# Side-chain changes in a minibinder against a Methylobacterium DUF6883 protein

The target was a DUF6883 domain-containing protein from Methylobacterium, possibly a single domain of it. Its site comprised an exposed strand beside a helix, and a sheet surface bordered by lysines and arginines.

Target sequence: MTDDVEAIVWTVAWPKIVSYLLNPAHTDGASKARYLMAFGYVAAEPERLAGDLVKHAVDHWPGRAVVLPLGLPRRVFEGPVEAPDRRFMSLRSVWEVTSDTQLRFLTAYPWKS

Starting minibinder, 65 residues: GIDRNNYMFLITVRRAPPPEAGPNGLLITITLVPPPYAERERRLEQAPEDEDERLERELRELERQ

Structure prediction before any mutation:
């Protein structure tokens, strides 16, 4: 994977934000949704969360490279990121290395180191 | 309405001086796009919601070793 952050294309699936992370009715993701929405994220403006997830990764670059038994290599980022309500969230975010210059968002959740 | 389940945010980052960039020195560009052909398969695999929970569990197990 390249070390040139400006050469990286980051992708975040629309339903990952709207149908899961910012969906308080989701059976498995409701606690994540309540957490994120308490910091000021709203499903009507999903691009703000998508952008802040990338900002989180860039702020904590290069993160930690992780190889799991199944799937492509991962990058894990841990640390604070400023939310829309101006407070800092302590997050872990996990991204999949899909090419030398591309990272695909997998998940994020509250995390304190 | 519009079905965006196959769409993704495509995001790039550039460092820039104020005021073009925010206080962190980053200019973030966000575009909502339909996926390239190869990424359609990935979006069809996205989100059985239990996959995120499984990933979280696998990371915890790795970190305990």
């Amino acid at each position: 994977m390249t070390d040139d952050v400006e050469a990286i294309v980051w992708t975040v699936a629309w339903p990952k934000i709207v149908s899961y992370l910012l969906n308080p009715a989701h059976t498995d993701g409701a606690s994540k949704a309540r957490y994120l929405m308490a910091f000021g994220y709203v499903a009507a403006e999903p691009e703000r969360l998508a952008g802040d997830l990338v900002k989180h990764a860039v702020d904590h670059w290069p993160g930690r490279a992780v190889v799991l038994p199944l799937g492509l290599p991962r990058r894990v980022f841990e640390g604070p990121v400023e939310a829309p309500d101006r407070r800092f969230m302590s997050l872990r975010s996990v991204w999949e290395v899909t090419s030398d210059t591309q990272l695909r968002f997998l998940t994020a959740y509250p995390w304190k180191s | 309405g519009i079905d965006r389940n196959n769409y993704m945010f495509l995001i790039t980052v550039r460092r820039a001086p104020p005021p073009e960039a925010g206080p962190n020195g980053l200019l973030i560009t966000i575009t909502l796009v339909p996926p390239p052909y190869a990424e359609r398969e990935r979006r069809l695999e996205q989100a059985p919601e239990d996959e995120d929970e499984r990933l979280e569990r696998e990371l915890r197990e790795l970190e305990r070793q």

All structures and binding effects described here were predicted by computation, and none was measured.

At the start, the binder's first strand paired with target W10, V12 and W14, and its second strand lay against target W14, E47 and K55. Its second helix covered target V94 and L106 and formed salt bridges around them.

Each variant was compared with the working design, meaning the best design up to that point. Residues belong to the binder unless assigned to the target.

## L to F at position 26 and D to S at position 52

F26 and S52, when placed in the starting design, favorably shifted predicted binding. In the second strand, L26 had only grazed target V58, whereas the larger F26 rested on target V5 and V58. In the second helix, S52 replaced a salt bridge to target K16 with a hydrogen bond and added another to the backbone of target L106. Better nonpolar coverage, a better polar fit or both may have helped. This variant became the working design.

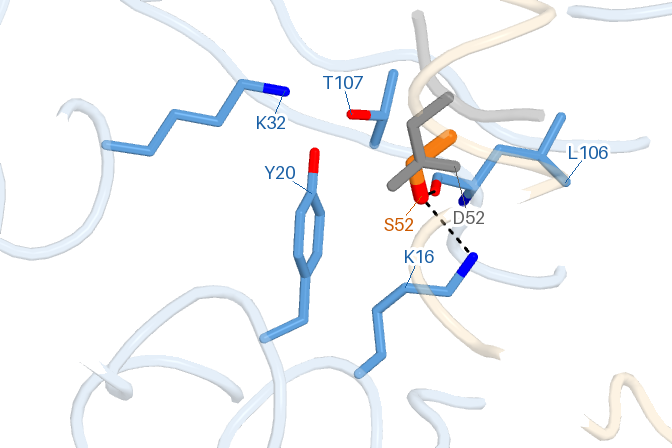
D to S at position 52 near target K16, Y20 and L106, with the old side chain gray, the new one orange and target residues blue. Each close-up shows one of several predicted models, with close polar atoms joined by dashes; the description keeps to bonds found in a majority of the models.

## R to K at position 42 and E to D at position 51

There was reason to expect that K42 and D51 made binding neither stronger nor weaker. K42 removed a like-charge approach to target R104, while the shorter D51 lost salt bridges to target K16 and R104 and packing against target L106. These effects may have cancelled, or both may have been minor. Neither change was kept.

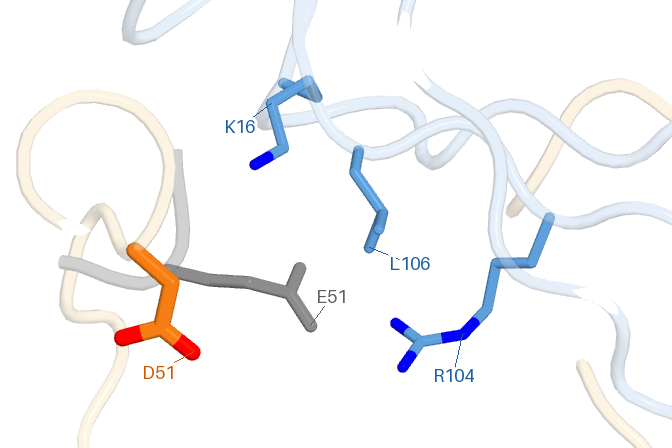
E to D at position 51, with target K16, R104 and L106.

## P to N at position 35 and L to V at position 55

With N35 and V55, the binder was predicted to bind more avidly. N35, in a loop, gained only a glancing contact with target A13. V55 kept leucine's contacts with target V94 and L106 and added target R74 and T107. Salt bridges also appeared from E41 to target R104 and from E58 to target R74. The compact valine may have let the helix settle against the sheet, although its effect was not isolated. Both changes were carried forward.

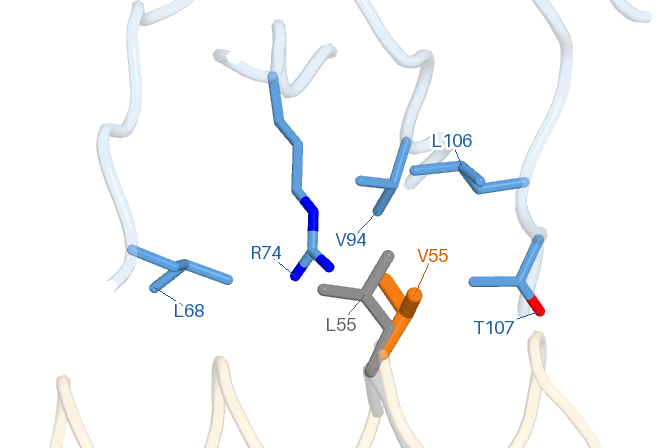
L to V at position 55, with target R74, V94, L106 and T107.

## I to W at position 11 and E to I at position 56

Placed in the working design, W11 and I56 shifted predicted binding very unfavorably. W11 preserved the strand pairing and touched target G51 as well as A50 and V54, but its ring may have been too bulky there. I56 lay against target T107 and Y109 and could not replace glutamate's salt bridge to target K32. Either change could have caused the loss, and both were dropped.

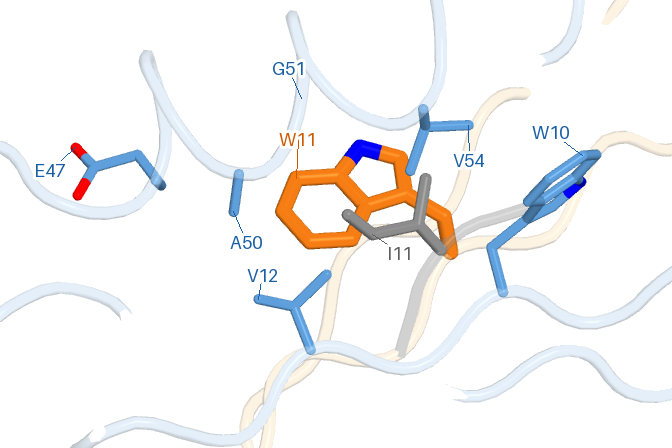
I to W at position 11, with target W10, A50, G51 and V54.

## I to W at position 28 and S to Y at position 52

There was reason to expect that W28 and Y52 made binding much weaker. W28 added target V54 to the existing contact with target K55. Y52 reached target H26 but gave up serine's hydrogen bonds to target K16 and L106. A large ring plausibly suited this polar niche poorly, though W28 may have contributed. The working design was unchanged.

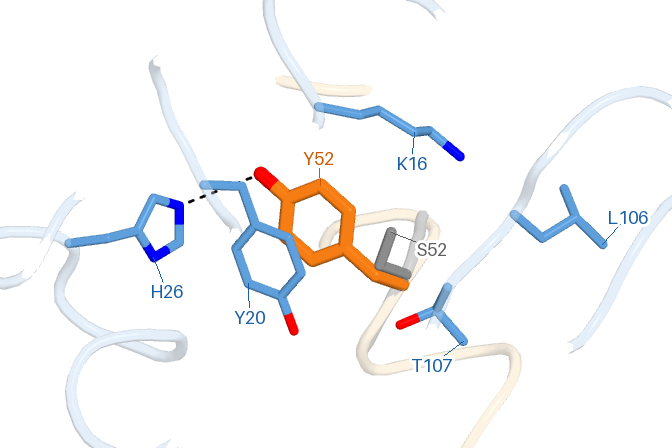
S to Y at position 52, with target K16, Y20, H26 and L106.

## F to H at position 26 and E to K at position 53

With H26 and K53, the binder was expected to bind less avidly. The more polar histidine lost phenylalanine's packing against target V5 and scarcely reached target V58. K53 formed a salt bridge with target D28, at the expense of one with target K32 and a hydrogen bond to target Y20. Losses at either site could have mattered, and the pair was set aside.

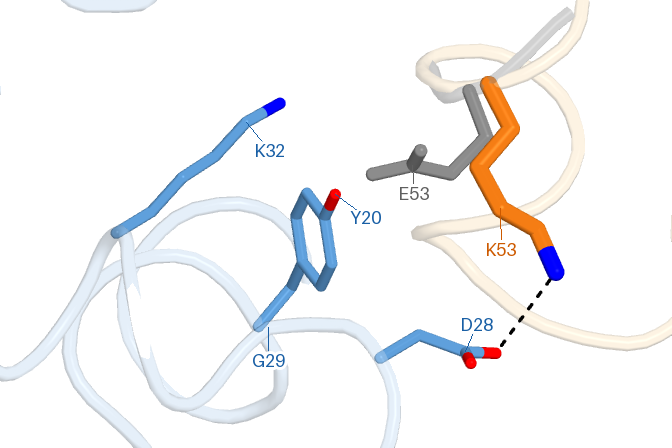
E to K at position 53, with target Y20, D28 and K32.

## Y to I at position 7 and I to N at position 11

I7 and N11, when introduced together, unfavorably shifted modelled binding. Both kept their backbone pairing, and I7 added packing against target W14. N11 gained a hydrogen bond to the backbone of target W10 but lost contact with target A50. A polar amide probably matched this nonpolar patch less well than isoleucine, although the changes were not tested apart. Neither was retained.

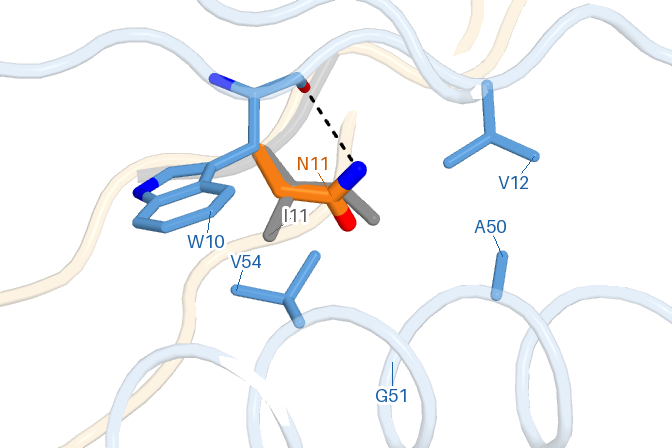
I to N at position 11, with target W10, A50 and V54.

## I to M at position 11 and R to K at position 15

M11 and K15 were expected to make binding neither stronger nor weaker. Methionine, nonpolar and flexible, kept isoleucine's contacts and also lay against target W10 and V12. K15 held target E6 through its backbone as arginine had, a bond that needs no particular side chain. The working design stayed as it was.

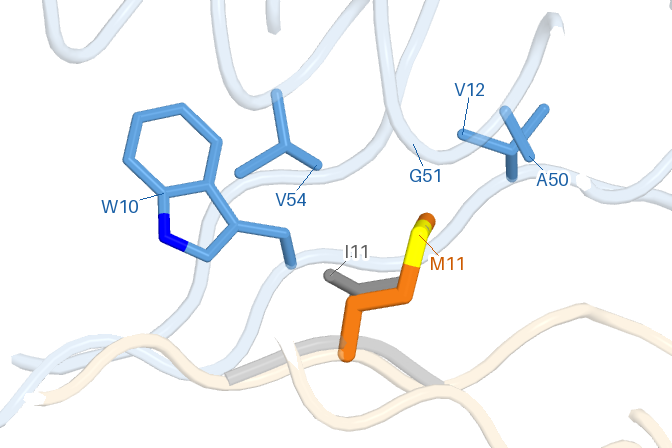
I to M at position 11, with target W10, V12, A50 and V54.

## V to S at position 13 and I to Q at position 28

With S13 and Q28, the binder was predicted to bind much as before. S13 loosened valine's packing against target V5 and V58. Q28 left target K55 and hydrogen-bonded to the backbone of target G51. The new bond may have offset the lost packing, or both positions may have been permissive. The pair was not adopted.

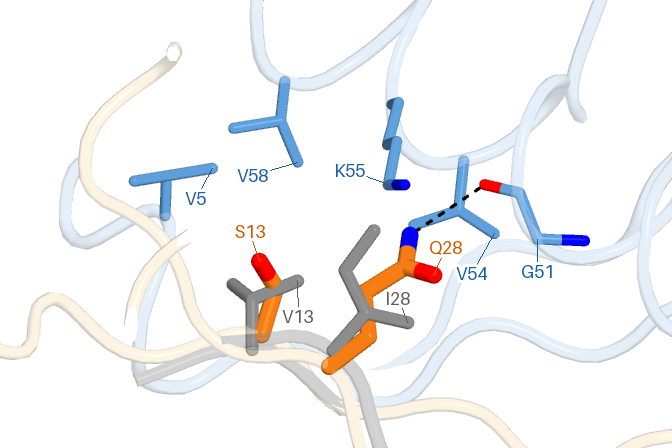
V to S at position 13 and I to Q at position 28, with target V5, G51, K55 and V58.

## R to L at position 4 and N to D at position 5

L4 and D5, when placed in the working design, left predicted binding about where it was. Leucine rested on target W14 as arginine had, and D5, like asparagine, only skimmed target W14, P15 and S19. The altered charges in this loop apparently had no close partner. Neither change was carried forward from this variant.

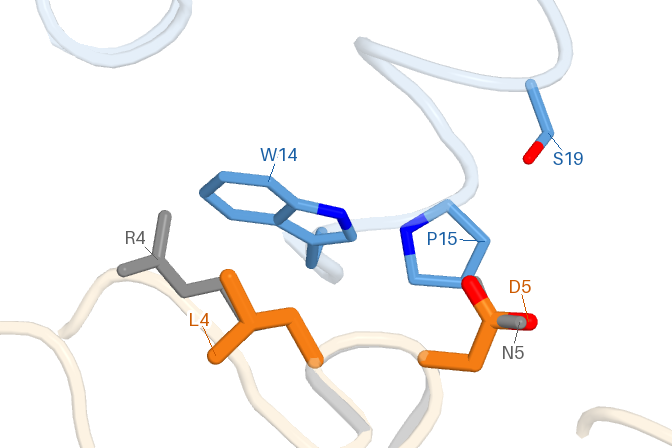
R to L at position 4 and N to D at position 5, with target W14, P15 and S19.

## N to D at position 5 and E to L at position 56

There was reason to expect that D5 and L56 made binding weaker. Position 5 remained peripheral. L56 still touched target Y109 but lost the salt bridge to target K32, and neighboring V55 lost contact with target R74 and T107. Since D5 had been tolerated alongside L4, removal of the glutamate was the likelier cause. The variant was set aside.

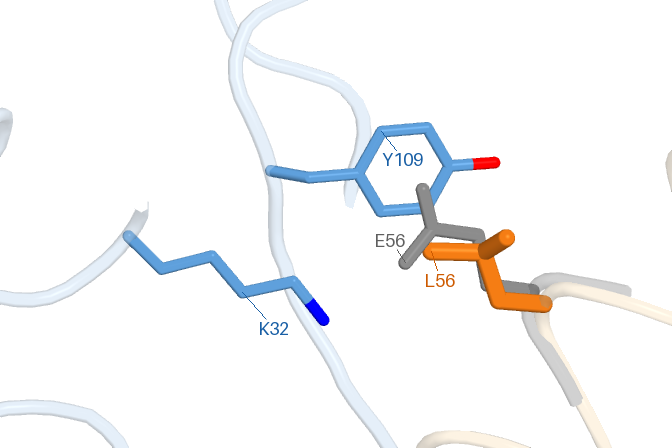
E to L at position 56, with target K32 and Y109.

## E to W at position 41 and S to N at position 52

With W41 and N52, the binder was expected to bind about as before. In the first helix, W41 traded a salt bridge with target R104 for packing against it. N52 hydrogen-bonded to target T107 in place of target K16 and L106, suggesting that another modest polar side chain could fit this niche. The working design kept E41 and S52.

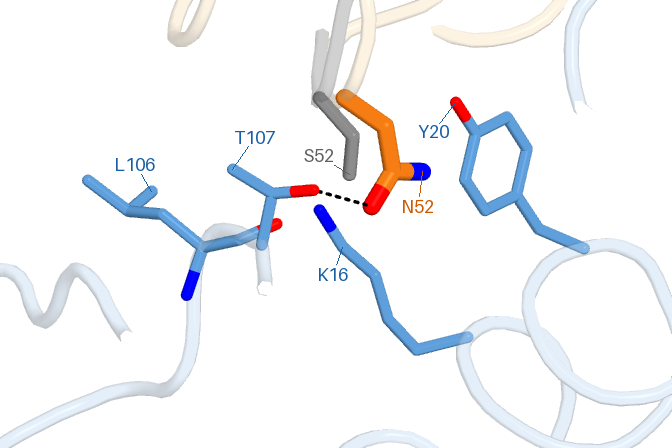
S to N at position 52, with target K16, Y20, L106 and T107.

## L to E at position 10 and I to Y at position 28

Introducing E10 and Y28 left computed binding essentially where it was. E10 lay against target V9 as leucine had, presumably through its methylene groups. Y28 added target V54 to the contact with target K55, while I30 lost target E47. An aromatic ring thus seemed acceptable at position 28, pointing further to Y52 in the earlier loss with W28. Neither change was kept.

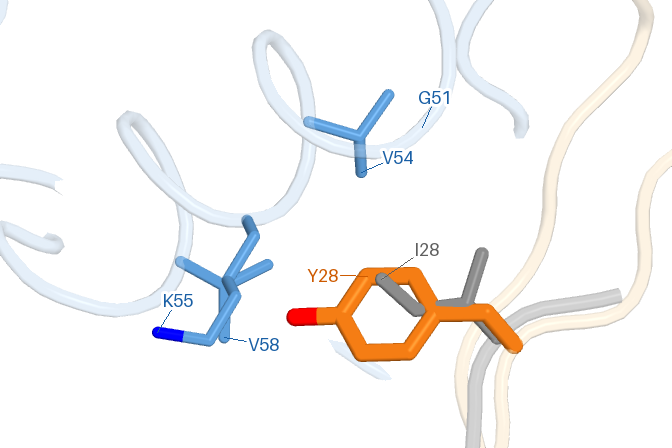
I to Y at position 28, with target V54 and K55.

## R to L at position 4 and D to P at position 50

There was reason to expect that L4 and P50 made binding stronger. L4 again preserved the contact with target W14. D50 had only brushed target Y20 and H26, whereas P50 sat against target D28, and S52 gained a backbone hydrogen bond to target T107. Proline may have stiffened the loop leading into the second helix and removed a negative charge near an acidic target residue. L4 had brought no gain alongside D5, which suggested a role for P50 without isolating it. Both changes entered the working design.

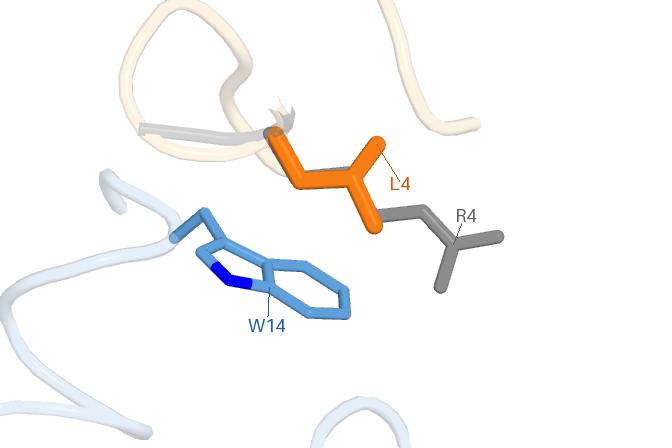
R to L at position 4, with target W14.

## F to Y at position 9 and L to M at position 10

With Y9 and M10, the binder was predicted to bind much as it had. Y9 kept most of phenylalanine's packing, losing that with target V12, and added a hydrogen bond to the backbone of target E47. M10 took over leucine's contact with target V9. These conservative changes seemed to fill the same roles and were not retained.

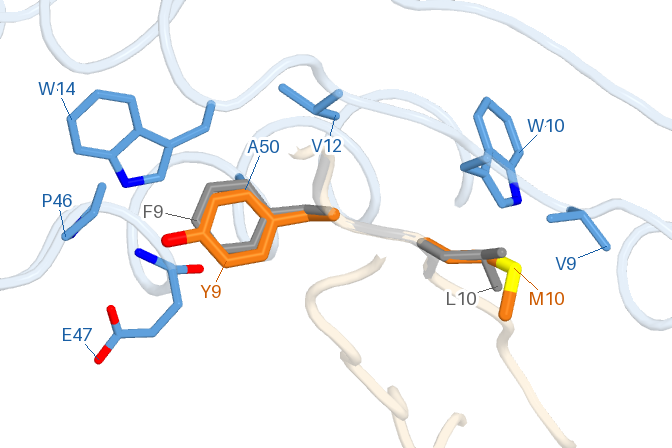
F to Y at position 9 and L to M at position 10, with target V9, V12, W14 and E47.

## N to D at position 5 and E to Q at position 41

D5 and Q41, when placed in the working design, left modelled binding about level. D5 made firmer contact with target P15 than asparagine had. The uncharged Q41 lost the salt bridge to target R104 and barely reached it, suggesting that this bridge was dispensable. The working design was unchanged.

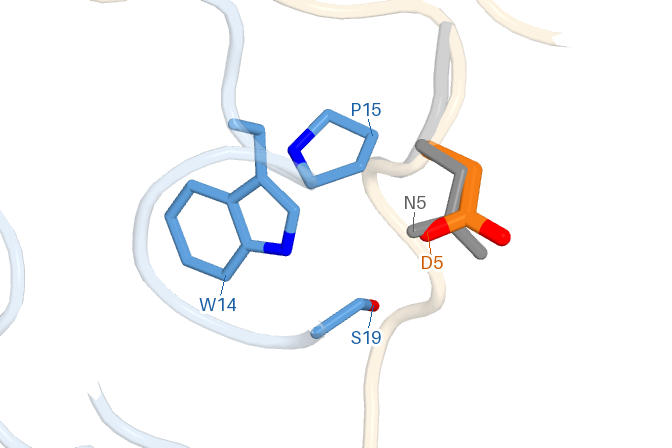
N to D at position 5, with target W14, P15 and S19.

## M to Q at position 8 and E to A at position 58

Q8 and A58 were expected to make binding neither stronger nor weaker. Q8 kept methionine's contact with target T11. A58 gave up the salt bridge to target R74, but both it and L59 now touched target L68, so nonpolar packing may have compensated. Neither change was adopted.

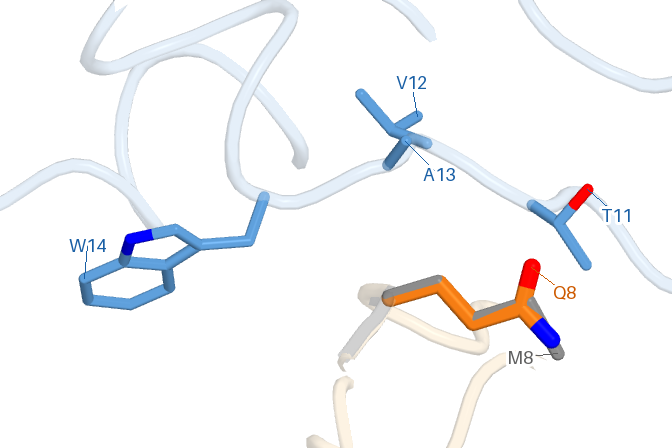
M to Q at position 8, with target T11, V12, A13 and W14.

## E to R at position 41 and E to M at position 45

With R41 and M45, the binder was predicted to bind less avidly. The glutamates had formed salt bridges with target R104 and K16, respectively, and neither replacement held a lasting contact. Because uncharged residues had been tolerated at position 41, the cost probably came from a positive charge near target R104, the loss of E45, or losing both bridges at once. The glutamates were kept.

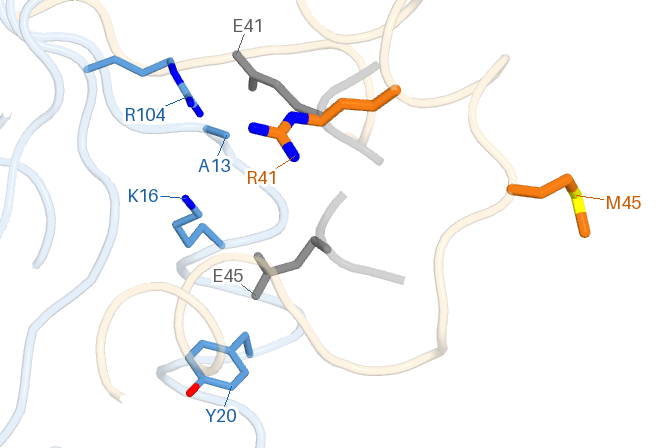
E to R at position 41 and E to M at position 45, with target K16 and R104.

## E to Q at position 41 and E to A at position 58

Q41 and A58, when combined in the working design, left predicted binding about where it was. The salt bridges from these positions to target R104 and R74 disappeared, while A58 and L59 again met target L68. Neither bridge appeared essential, even with the other absent. The pair was not carried forward.

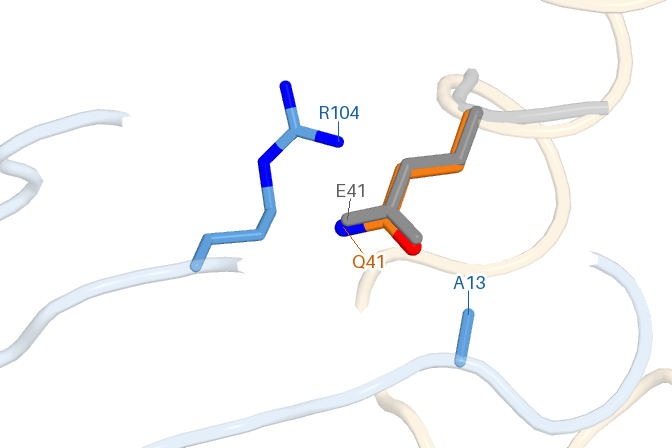
E to Q at position 41, with target A13 and R104.

## The best design and what the predictions favored

The best design combined R to L at position 4, L to F at position 26, P to N at position 35, D to P at position 50, D to S at position 52 and L to V at position 55. It was predicted to bind far better than the start, and its interface was modelled with confidence.

Final sequence: GIDLNNYMFLITVRRAPPPEAGPNGFLITITLVPNPYAERERRLEQAPEPESERVERELRELERQ

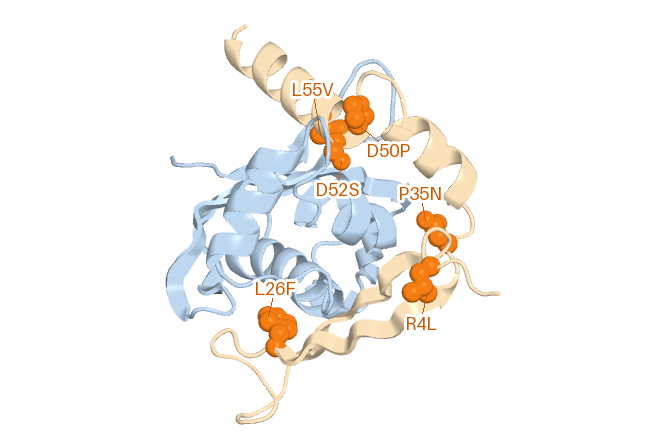
The final complex, with the target pale blue, the binder pale orange and side chains that differ from the start as orange spheres.

Along the target's exposed strand, the predictions favored backbone pairing through binder positions 7, 9 and 11, supported by nonpolar packing. This meant F or Y at position 9 beside target W14, I or M at position 11 against target A50 and V54, and F at position 26 near target V58. Positions 4, 5, 8, 10, 13 and 28 accepted side chains of differing character.

On the helical side, the predictions favored compact residues surrounded by acidic ones: P at position 50, a small polar S or N at position 52, and V at position 55 over target V94 and L106. Glutamate was preferred at positions 53 and 56, facing target K32, and possibly at position 45, facing target K16. The salt bridges from positions 41 and 58 were replaceable.

The changes to avoid, each inferred from paired changes, were W or N at position 11, H at position 26, Y at position 52, a positive charge at position 41 or 53, and a nonpolar residue in place of E56.